# Side-chain changes in a nanobody designed against cystatin-B

The target is cystatin-B from Clupeocephala.

Target sequence: MLCGGTSQAKEADQEIQQLCDSMKPHAEQKAGKTYDVFTARSYKTQVVAGTNYFIKVHVGGDDHVHLRVHKQLPCNGGETSLSAMQQSKTHHDPIEFF

Starting nanobody, numbered sequentially rather than by an antibody scheme: QVQLVESGGGLVQAGGSLRLSCTASGRTLSHYDFAWFRQAPGKEREFLATVLGATGGTYYMDSVKGRFTISRDKGKNTVYLQMDSLKPEDTAVYYCTAQSLISIGGRYWGQGTQVTVSS

Predicted complex (target, then binder):
Amino acid sequence: MLCGGTSQAKEADQEIQQLCDSMKPHAEQKAGKTYDVFTARSYKTQVVAGTNYFIKVHVGGDDHVHLRVHKQLPCNGGETSLSAMQQSKTHHDPIEFF
Amino acid sequence: QVQLVESGGGLVQAGGSLRLSCTASGRTLSHYDFAWFRQAPGKEREFLATVLGATGGTYYMDSVKGRFTISRDKGKNTVYLQMDSLKPEDTAVYYCTAQSLISIGGRYWGQGTQVTVSS
């Protein structure tokens, strides 16, 4: 039952940055390049079997990426994984579900 | 460094109720997902229920759905398990867990609290 929750963008905090740091190698593998800047700006959440986090990450200059990170339910281990990524975003591009 | 302390266990007759509490050390852990597990003697540890930190979503195993209710007091960093209509087969050590956003090294377990349901 998915009642009452809103998925408005929130500012990234230290815990979201730590999640992004753990996803950085996977993001670099998907992008085929390395990032010298990898700073989480904002995120949205989505109720699934677990939680999807959609995170806007600054990667230098005007360039941003949007990450989809899935966190499993505790009964399934509670592990996080980078399940999708959008590149070539700007700070103005809104976070959308993908 | 998260420490979890369970309380509220004890002896209760079948059909009765207990409310377990789990308090996490430190300040509010808003991104942590909390869960209850139990382990009866000679059996594997069994997941019961979870409340997700980011969304507030709850999930239950079928064996306890309708009898057990998980909830969280955001202001006190405390998670509860309300157990109603208890049965002798609910006898076990009950464990609280918390899982941070970081997969490796981010899962914490309490020491457990004994629940004994007599017939």
């Amino acid at each position: 039952m998915l009642c009452g929750g809103t998925s408005q963008a929130k500012e990234a905090d230290q815990e979201i940055q730590q999640l992004c740091d753990s996803m950085k190698p996977h993001a670099e593998q998907k992008a085929g390049k390395t990032y010298d800047v990898f700073t989480a700006r904002s995120y949205k959440t989505q109720v699934v079997a677990g939680t999807n986090y959609f995170i806007k990450v600054h990667v230098g200059g005007d360039d941003h990426v949007h990450l989809r990170v899935h966190k499993q339910l505790p009964c399934n281990g509670g592990e996080t994984s980078l399940s999708a990524m959008q590149q070539s975003k700007t700070h103005h591009d809104p976070i959308e579900f993908f | 460094q998260v420490q979890l302390v369970e309380s509220g266990g004890g002896l209760v007759q079948a059909g009765g109720s207990l409310r377990l509490s789990c308090t996490a050390s430190g300040r509010t852990l808003s991104h942590y997902d909390f869960a209850w597990f139990r382990q009866a003697p000679g059996k594997e540890r069994e997941f019961l229920a979870t409340v997700l930190g980011a969304t507030g979503g709850t999930y239950y195993m079928d064996s306890v759905k309708g009898r057990f209710t998980i909830s969280r007091d955001k202001g006190k960093n405390t998670v509860y398990l309300q157990m109603d209509s208890l049965k002798p087969e609910d006898t076990a050590v009950y464990y609280c867990t918390a899982q941070s956003l970081i997969s490796i090294g981010g899962r914490y377990w309490g020491q457990g609290t004994q629940v004994t349901v007599s017939s």

Every structure described here, and every gain, loss or lack of effect, is a computational estimate rather than a measurement.

## Step 1: Leu101→Met/Arg107→Tyr

These two CDR3 changes together score below the starting design, which remains the incumbent, the best design so far. The binder's Leu101 originally rests against the target's Glu15, Leu19, Tyr53 and Lys71, while Arg107 hydrogen-bonds to the backbone of the target's Pro74. Methionine is more flexible than leucine, and tyrosine lacks arginine's charge and reach. The variant cannot be placed reliably on the target, and either change could be responsible.

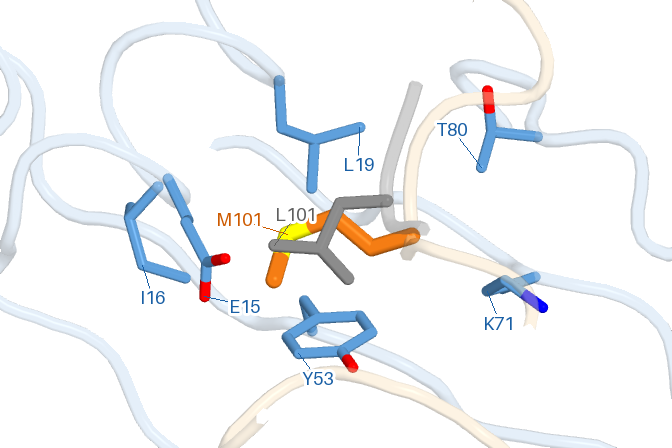
Leu101→Met near the target's Glu15, Leu19, Tyr53 and Lys71, with the old side chain in gray, the new one in orange and target residues in blue. In every panel, a dashed line is a polar contact in that particular model; some don't hold up in repeat predictions, and the text doesn't count them.

## Step 2: Ile102→Asn

The variant underperforms the starting design in silico and is set aside. Ile102, in CDR3, lies against Gln18 of the target's helix. Asparagine is similar in size but polar, and with no dependable model of the new complex, the cause of the decline is unclear.

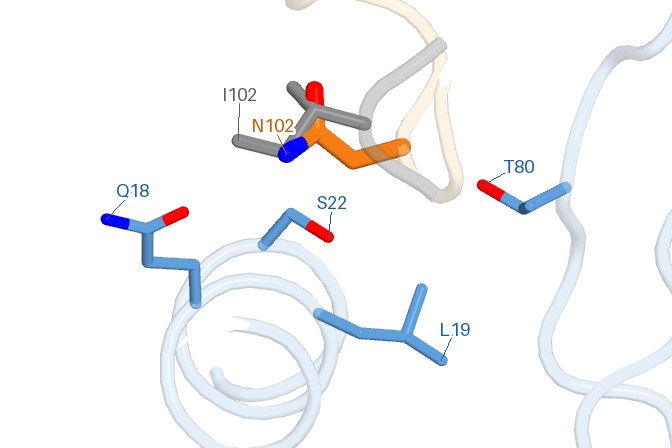
Ile102→Asn with the target's Gln18 and Leu19.

## Step 3: Tyr59→Ile/Leu101→Glu

This pair is predicted to be strongly deleterious and is discarded. In CDR2, Tyr59 touches the target's Leu73 and hydrogen-bonds to the backbone of its Val48, a bond isoleucine's side chain cannot make. Glutamate at 101 would bring a negative charge into a partly hydrophobic site beside the target's Glu15. Both are plausible liabilities, but the binding mode is unresolved and their effects cannot be separated.

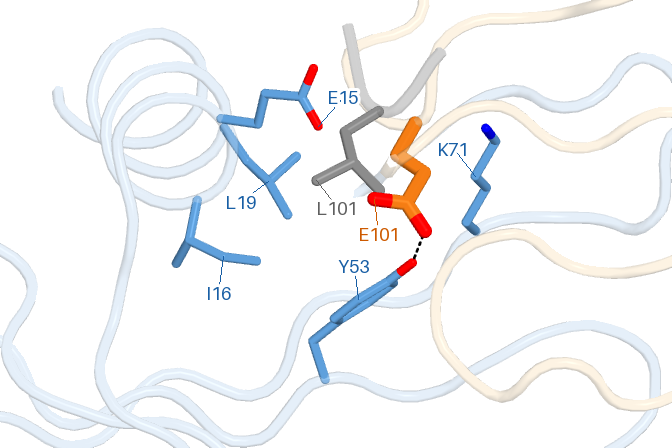
Leu101→Glu among the target's Glu15, Ile16, Leu19, Tyr53 and Lys71.

## Step 4: Leu52→Asp

This CDR2 change is predicted to diminish binding greatly, so leucine stays. Leu52 sits against Gly50 and Leu73, in two loops of the target. The aspartate variant has no trustworthy placement, but burying a carboxylate against this nonpolar surface would probably cost hydration without supplying a charged partner.

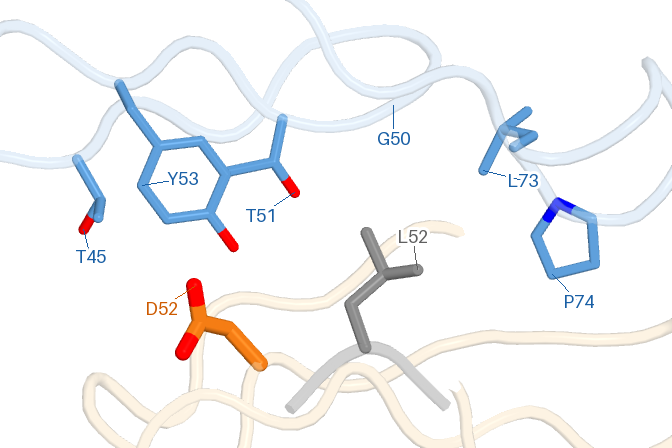
Leu52→Asp with the target's Gly50, Leu73 and Pro74.

## Step 5: Ser100→Gly

The glycine variant scores above the starting design and becomes the incumbent. Serine and glycine alike only graze the target's Lys71, and the differences appear at neighboring CDR3 residues. The binder's Gln99 gains a backbone hydrogen bond to Lys71, and its Ile102 now reaches the target's Leu19. Removing the side chain may let the loop settle more closely onto the target.

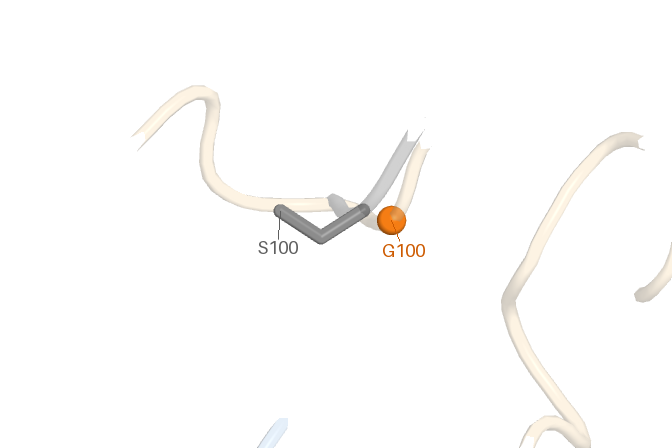
Ser100→Gly, with no target residue close enough to be drawn.

## Step 6: His31→Tyr

The change is predicted to be neutral, and histidine is retained. His31, in CDR1, hydrogen-bonds to the target's Asp13 and lies against Glu15, Ile16 and Tyr43. Tyrosine preserves these interactions, adds a hydrogen bond to Tyr43 and makes further contact with Asp13. The additions bring no evident benefit, which suggests that either polar aromatic ring satisfies this site.

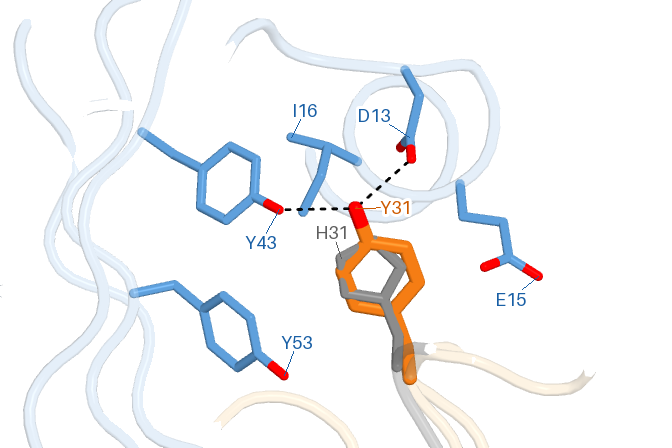
His31→Tyr with the target's Asp13, Glu15, Ile16 and Tyr43.

## Step 7: Gly100→Glu

Glutamate scores far below the incumbent and is not adopted. Gly100 lies at the edge of contact with the target's Lys71, so an acidic residue might seem to offer a salt bridge. However, no reliable complex emerges. A long, charged side chain may be hard to accommodate here, particularly as Lys71 already pairs with the binder's Asp33.

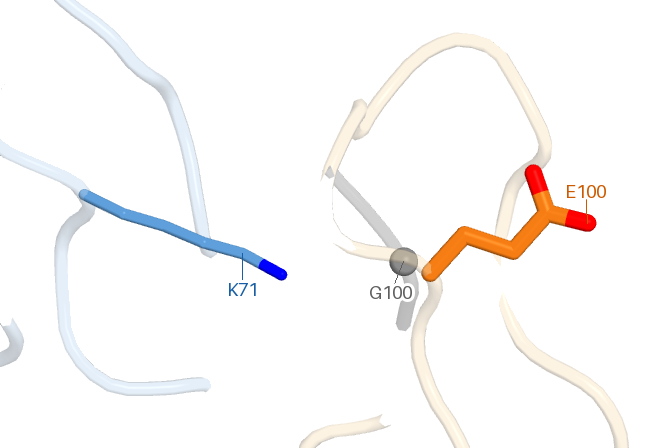
Gly100→Glu beside the target's Lys71.

## Step 8: Gln99→Val

Valine performs about as well as glutamine in silico, leaving the incumbent unchanged. Gln99, in CDR3, hydrogen-bonds to the backbone of the target's Gly77 and Gly78. Valine gives up those bonds and adds nonpolar contact with Pro74, while keeping the contact with Gly78 and the backbone bond to Lys71.

Elsewhere, the binder's His31 and Gly100 gain backbone hydrogen bonds to Lys71 and its Asp33 meets Pro74, whereas Leu52 loses the target's Gly50. The gains and losses appear to cancel.

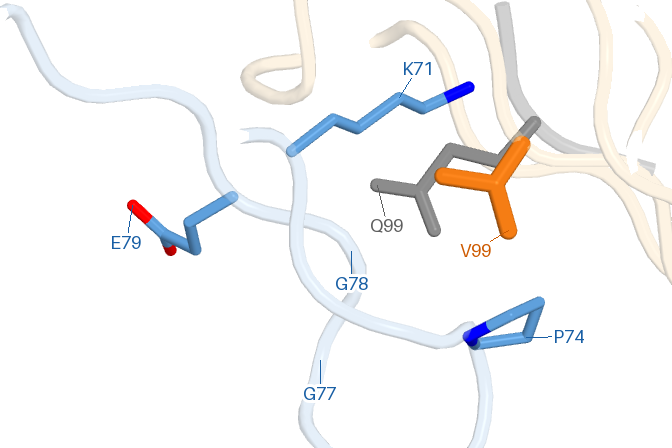
Gln99→Val with the target's Lys71, Pro74, Gly77 and Gly78.

## Step 9: Thr50→Asn

The variant is predicted to bind much more weakly and is dropped. Thr50, in CDR2, rests against the target's Pro74. Asparagine replaces a compact, branched side chain bearing a methyl group with a longer, more polar one, which probably suits the proline ring poorly. This remains an inference, since the variant's position on the target is uncertain.

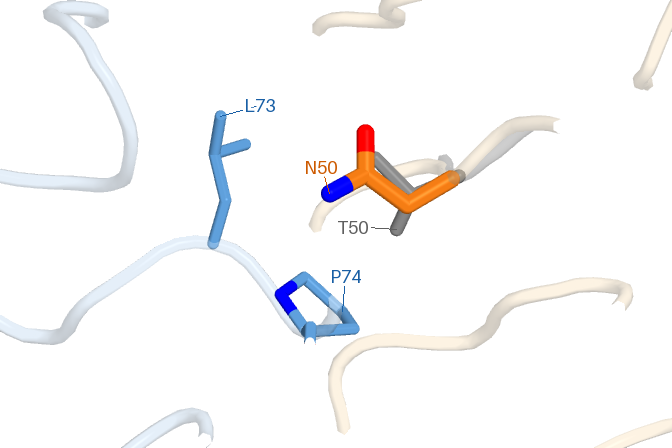
Thr50→Asn near the target's Leu73 and Pro74, with the variant superimposed on the earlier design's pose.

## Step 10: Tyr59→Met/Gly100→Gln

Together these changes underperform the incumbent by a wide margin in silico, and neither is kept. Methionine removes the aromatic ring that the binder sets against the target's Leu73, and glutamine adds a long side chain near the target's Lys71. The complex is not modelled convincingly. The result resembles that of glutamate at 100, but it cannot be assigned to crowding there, because Tyr59 changes too.

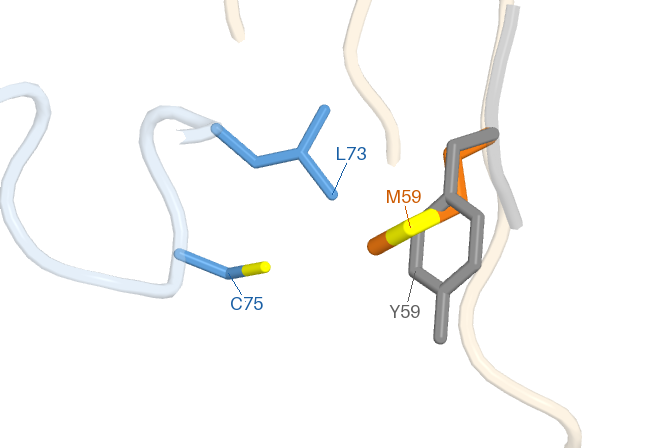
Tyr59→Met with the target's Leu73 and Cys75.

## Step 11: Leu29→Asn/Tyr32→Met

This CDR1 pair is predicted to boost binding, and both changes enter the incumbent. Leu29 has no consistent contact with the target, whereas Asn29 lies against Glu15 of the target's helix. Conversely, Tyr32 brushes Glu15, while Met32 makes no stable contact. A polar amide is a reasonable neighbor for an exposed glutamate, but neither change is tested alone, so the benefit belongs to the pair.

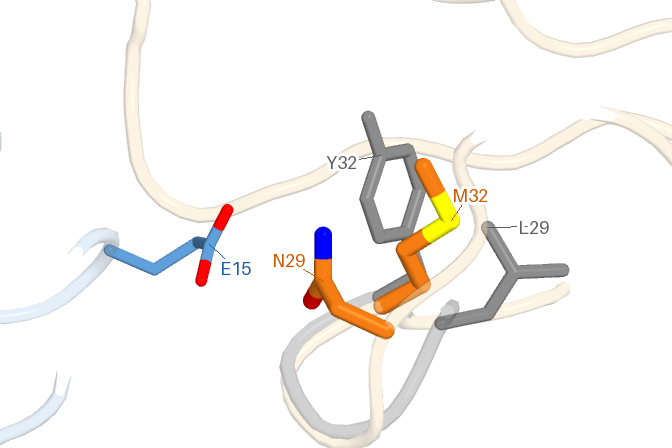
Leu29→Asn/Tyr32→Met with the target's Glu15.

## Step 12: Ala54→Val

Valine is predicted to be deleterious, and alanine stays. At this CDR2 position, both residues contact Thr45 and Tyr53 on the target's strands, so the extra methyl groups find no new partner. Meanwhile, the binder's Gly100 gains a backbone hydrogen bond to the target's Lys71, but Leu101 loses contact with that lysine. The added bulk may shift the binder unfavorably on the sheet.

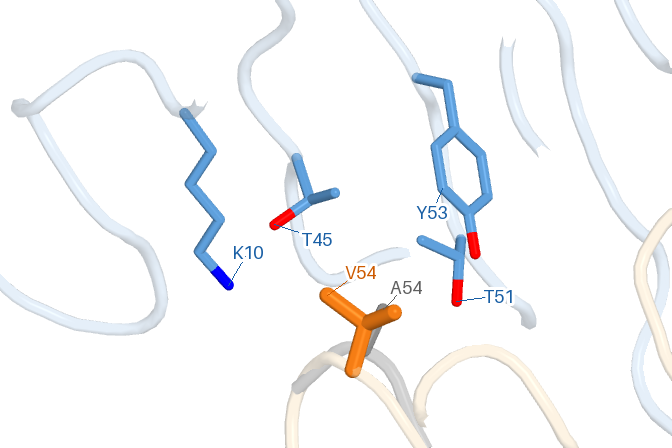
Ala54→Val with the target's Thr45 and Tyr53.

## Step 13: Ile102→Asn

The variant outperforms the incumbent in silico and replaces it. Ile102 contacts the target's Gln18 and Leu19, while Asn102 only skims Gln18, so the contacts do not explain the gain. The same change scores below the starting design in step 2, before the binder carries Asn29, Met32 and Gly100. Its effect therefore seems to depend on the surrounding sequence, although the uncertain model in that step limits the comparison.

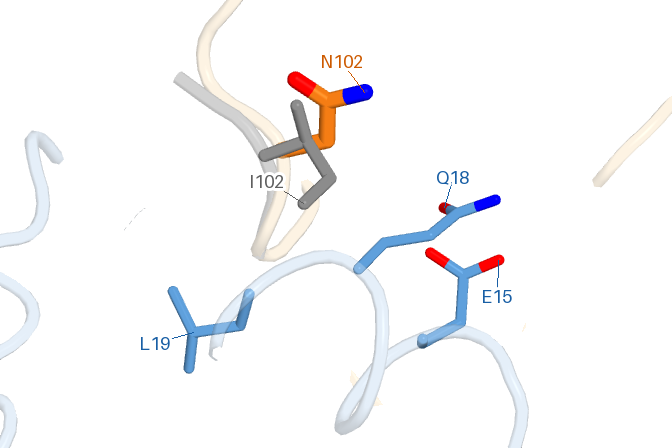
Ile102→Asn with the target's Glu15, Gln18 and Leu19.

## Step 14: Gln99→Met

Methionine scores below the incumbent, so the binder keeps Gln99. The backbone bond to the target's Lys71 survives, but the hydrogen bonds to the Gly77 and Gly78 backbone give way to nonpolar contact with Pro74, Gly77 and Gly78. Valine loses the same bonds without penalty, so their loss alone is an insufficient explanation. Methionine is more flexible and brings none of the additional contacts elsewhere that accompany valine, which may leave the loss uncompensated.

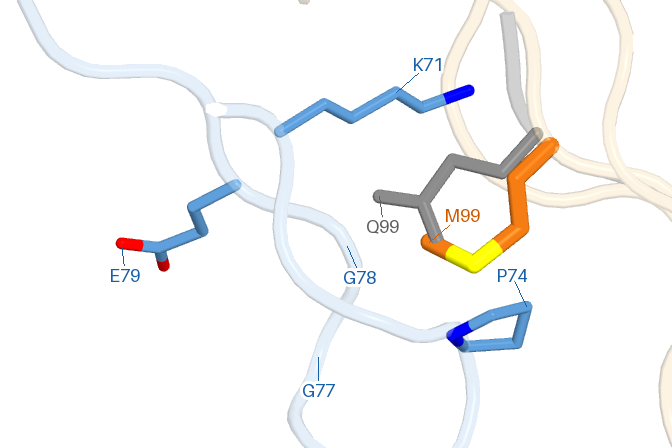
Gln99→Met with the target's Lys71, Pro74, Gly77 and Gly78.

## Step 15: Gly100→Pro

With proline, the binder is predicted to bind more weakly, and glycine is retained. Pro100 makes a backbone hydrogen bond to the target's Lys71, which glycine scarcely reaches, and the binder's Asn102 gains contact with Leu19. However, Gln99 loses its bonds to the target's Gly77 and Gly78, and Leu101 no longer touches the target's Ile16. The rigid ring probably reshapes CDR3 at the expense of both neighbors.

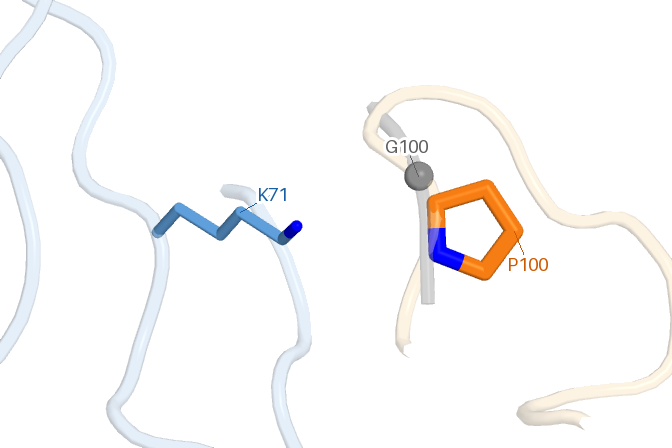
Gly100→Pro beside the target's Lys71.

## Step 16: Ala54→Trp

Tryptophan is predicted to diminish binding severely and is not carried forward. Where the binder's alanine fits against the target's Thr45 and Tyr53, the indole loses both and instead meets Lys10, in a target loop. Taken with the smaller penalty for valine, this suggests a site with room for little more than a methyl group.

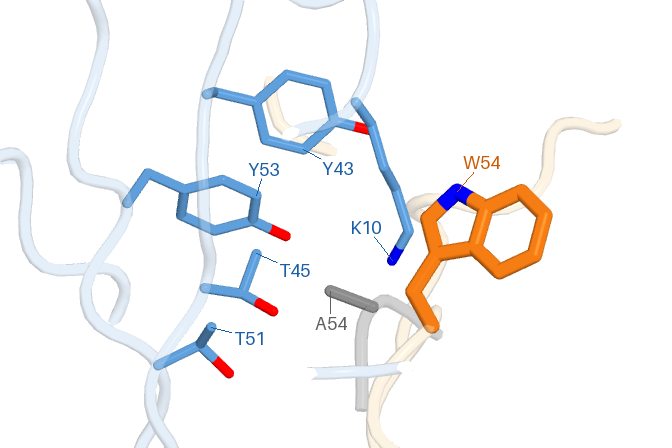
Ala54→Trp with the target's Lys10, Thr45 and Tyr53.

## Step 17: Gly57→Ala

This CDR2 change is predicted to be beneficial and is adopted. Gly57 makes no persistent contact with the target, whereas the alanine methyl reaches Val47, a target strand residue that the binder's Thr55 also touches. The gain plausibly comes from extending this small hydrophobic contact, perhaps helped by a less flexible loop.

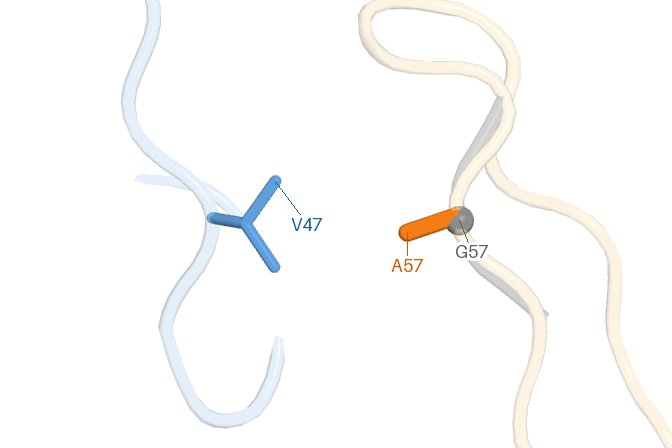
Gly57→Ala beside the target's Val47.

## The final design and what the target favors

The best design carries Leu29→Asn/Tyr32→Met/Gly57→Ala/Ser100→Gly/Ile102→Asn. It scores far above the starting nanobody, and its interface is predicted with confidence.

Final sequence: QVQLVESGGGLVQAGGSLRLSCTASGRTNSHMDFAWFRQAPGKEREFLATVLGATGATYYMDSVKGRFTISRDKGKNTVYLQMDSLKPEDTAVYYCTAQGLNSIGGRYWGQGTQVTVSS

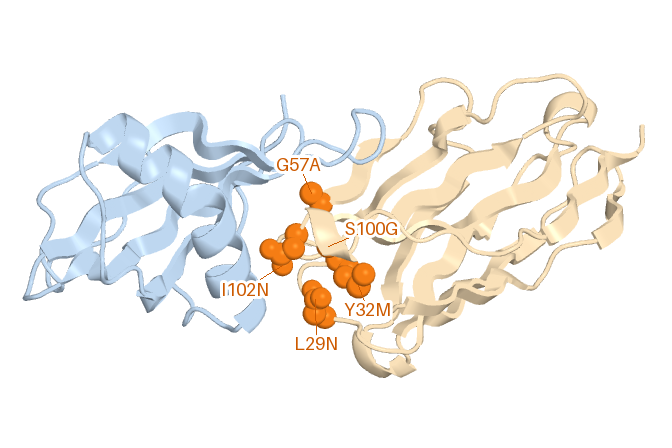
The whole final complex, with the target in pale blue, the binder in pale orange and the side chains that differ from the start as orange spheres.

Around the target's helix, the predictions favor a polar aromatic residue, histidine or tyrosine, at binder position 31 to hydrogen-bond to Asp13. Asn29 beside the target's Glu15 is favored in combination with Met32. The binder's Leu101 covers Glu15, Ile16, Leu19 and Tyr53 and appears worth keeping, though it is only ever replaced alongside another change. Whether position 102 prefers isoleucine or asparagine seems to depend on context.

On the target's strands, the models favor small nonpolar side chains, with the binder's Ala54 against Thr45 and Tyr53 and its Ala57 joining Thr55 at Val47. The target's Lys71 takes a salt bridge from Asp33 and backbone hydrogen bonds from Gln99 and Gly100. Glycine is the preferred residue at 100, and glutamine or valine serves at 99.

The target loop containing Leu73, Pro74 and Cys75 is met by largely nonpolar binder surfaces: Leu52 and Tyr59 at Leu73, Ala35 and Thr50 at Pro74, and the framework residue Phe47 at Cys75. The binder's Arg107 adds a hydrogen bond to the Pro74 backbone. Of these, only positions 50 and 52 are tested singly.

The predictions argue against aspartate at binder position 52, asparagine at 50, added bulk at 54, methionine at 99, and glutamate or proline at 100. Overall, they favor compact side chains that preserve the fit of CDR2 and CDR3, and an extra hydrogen bond or contact is not by itself a sign of improvement.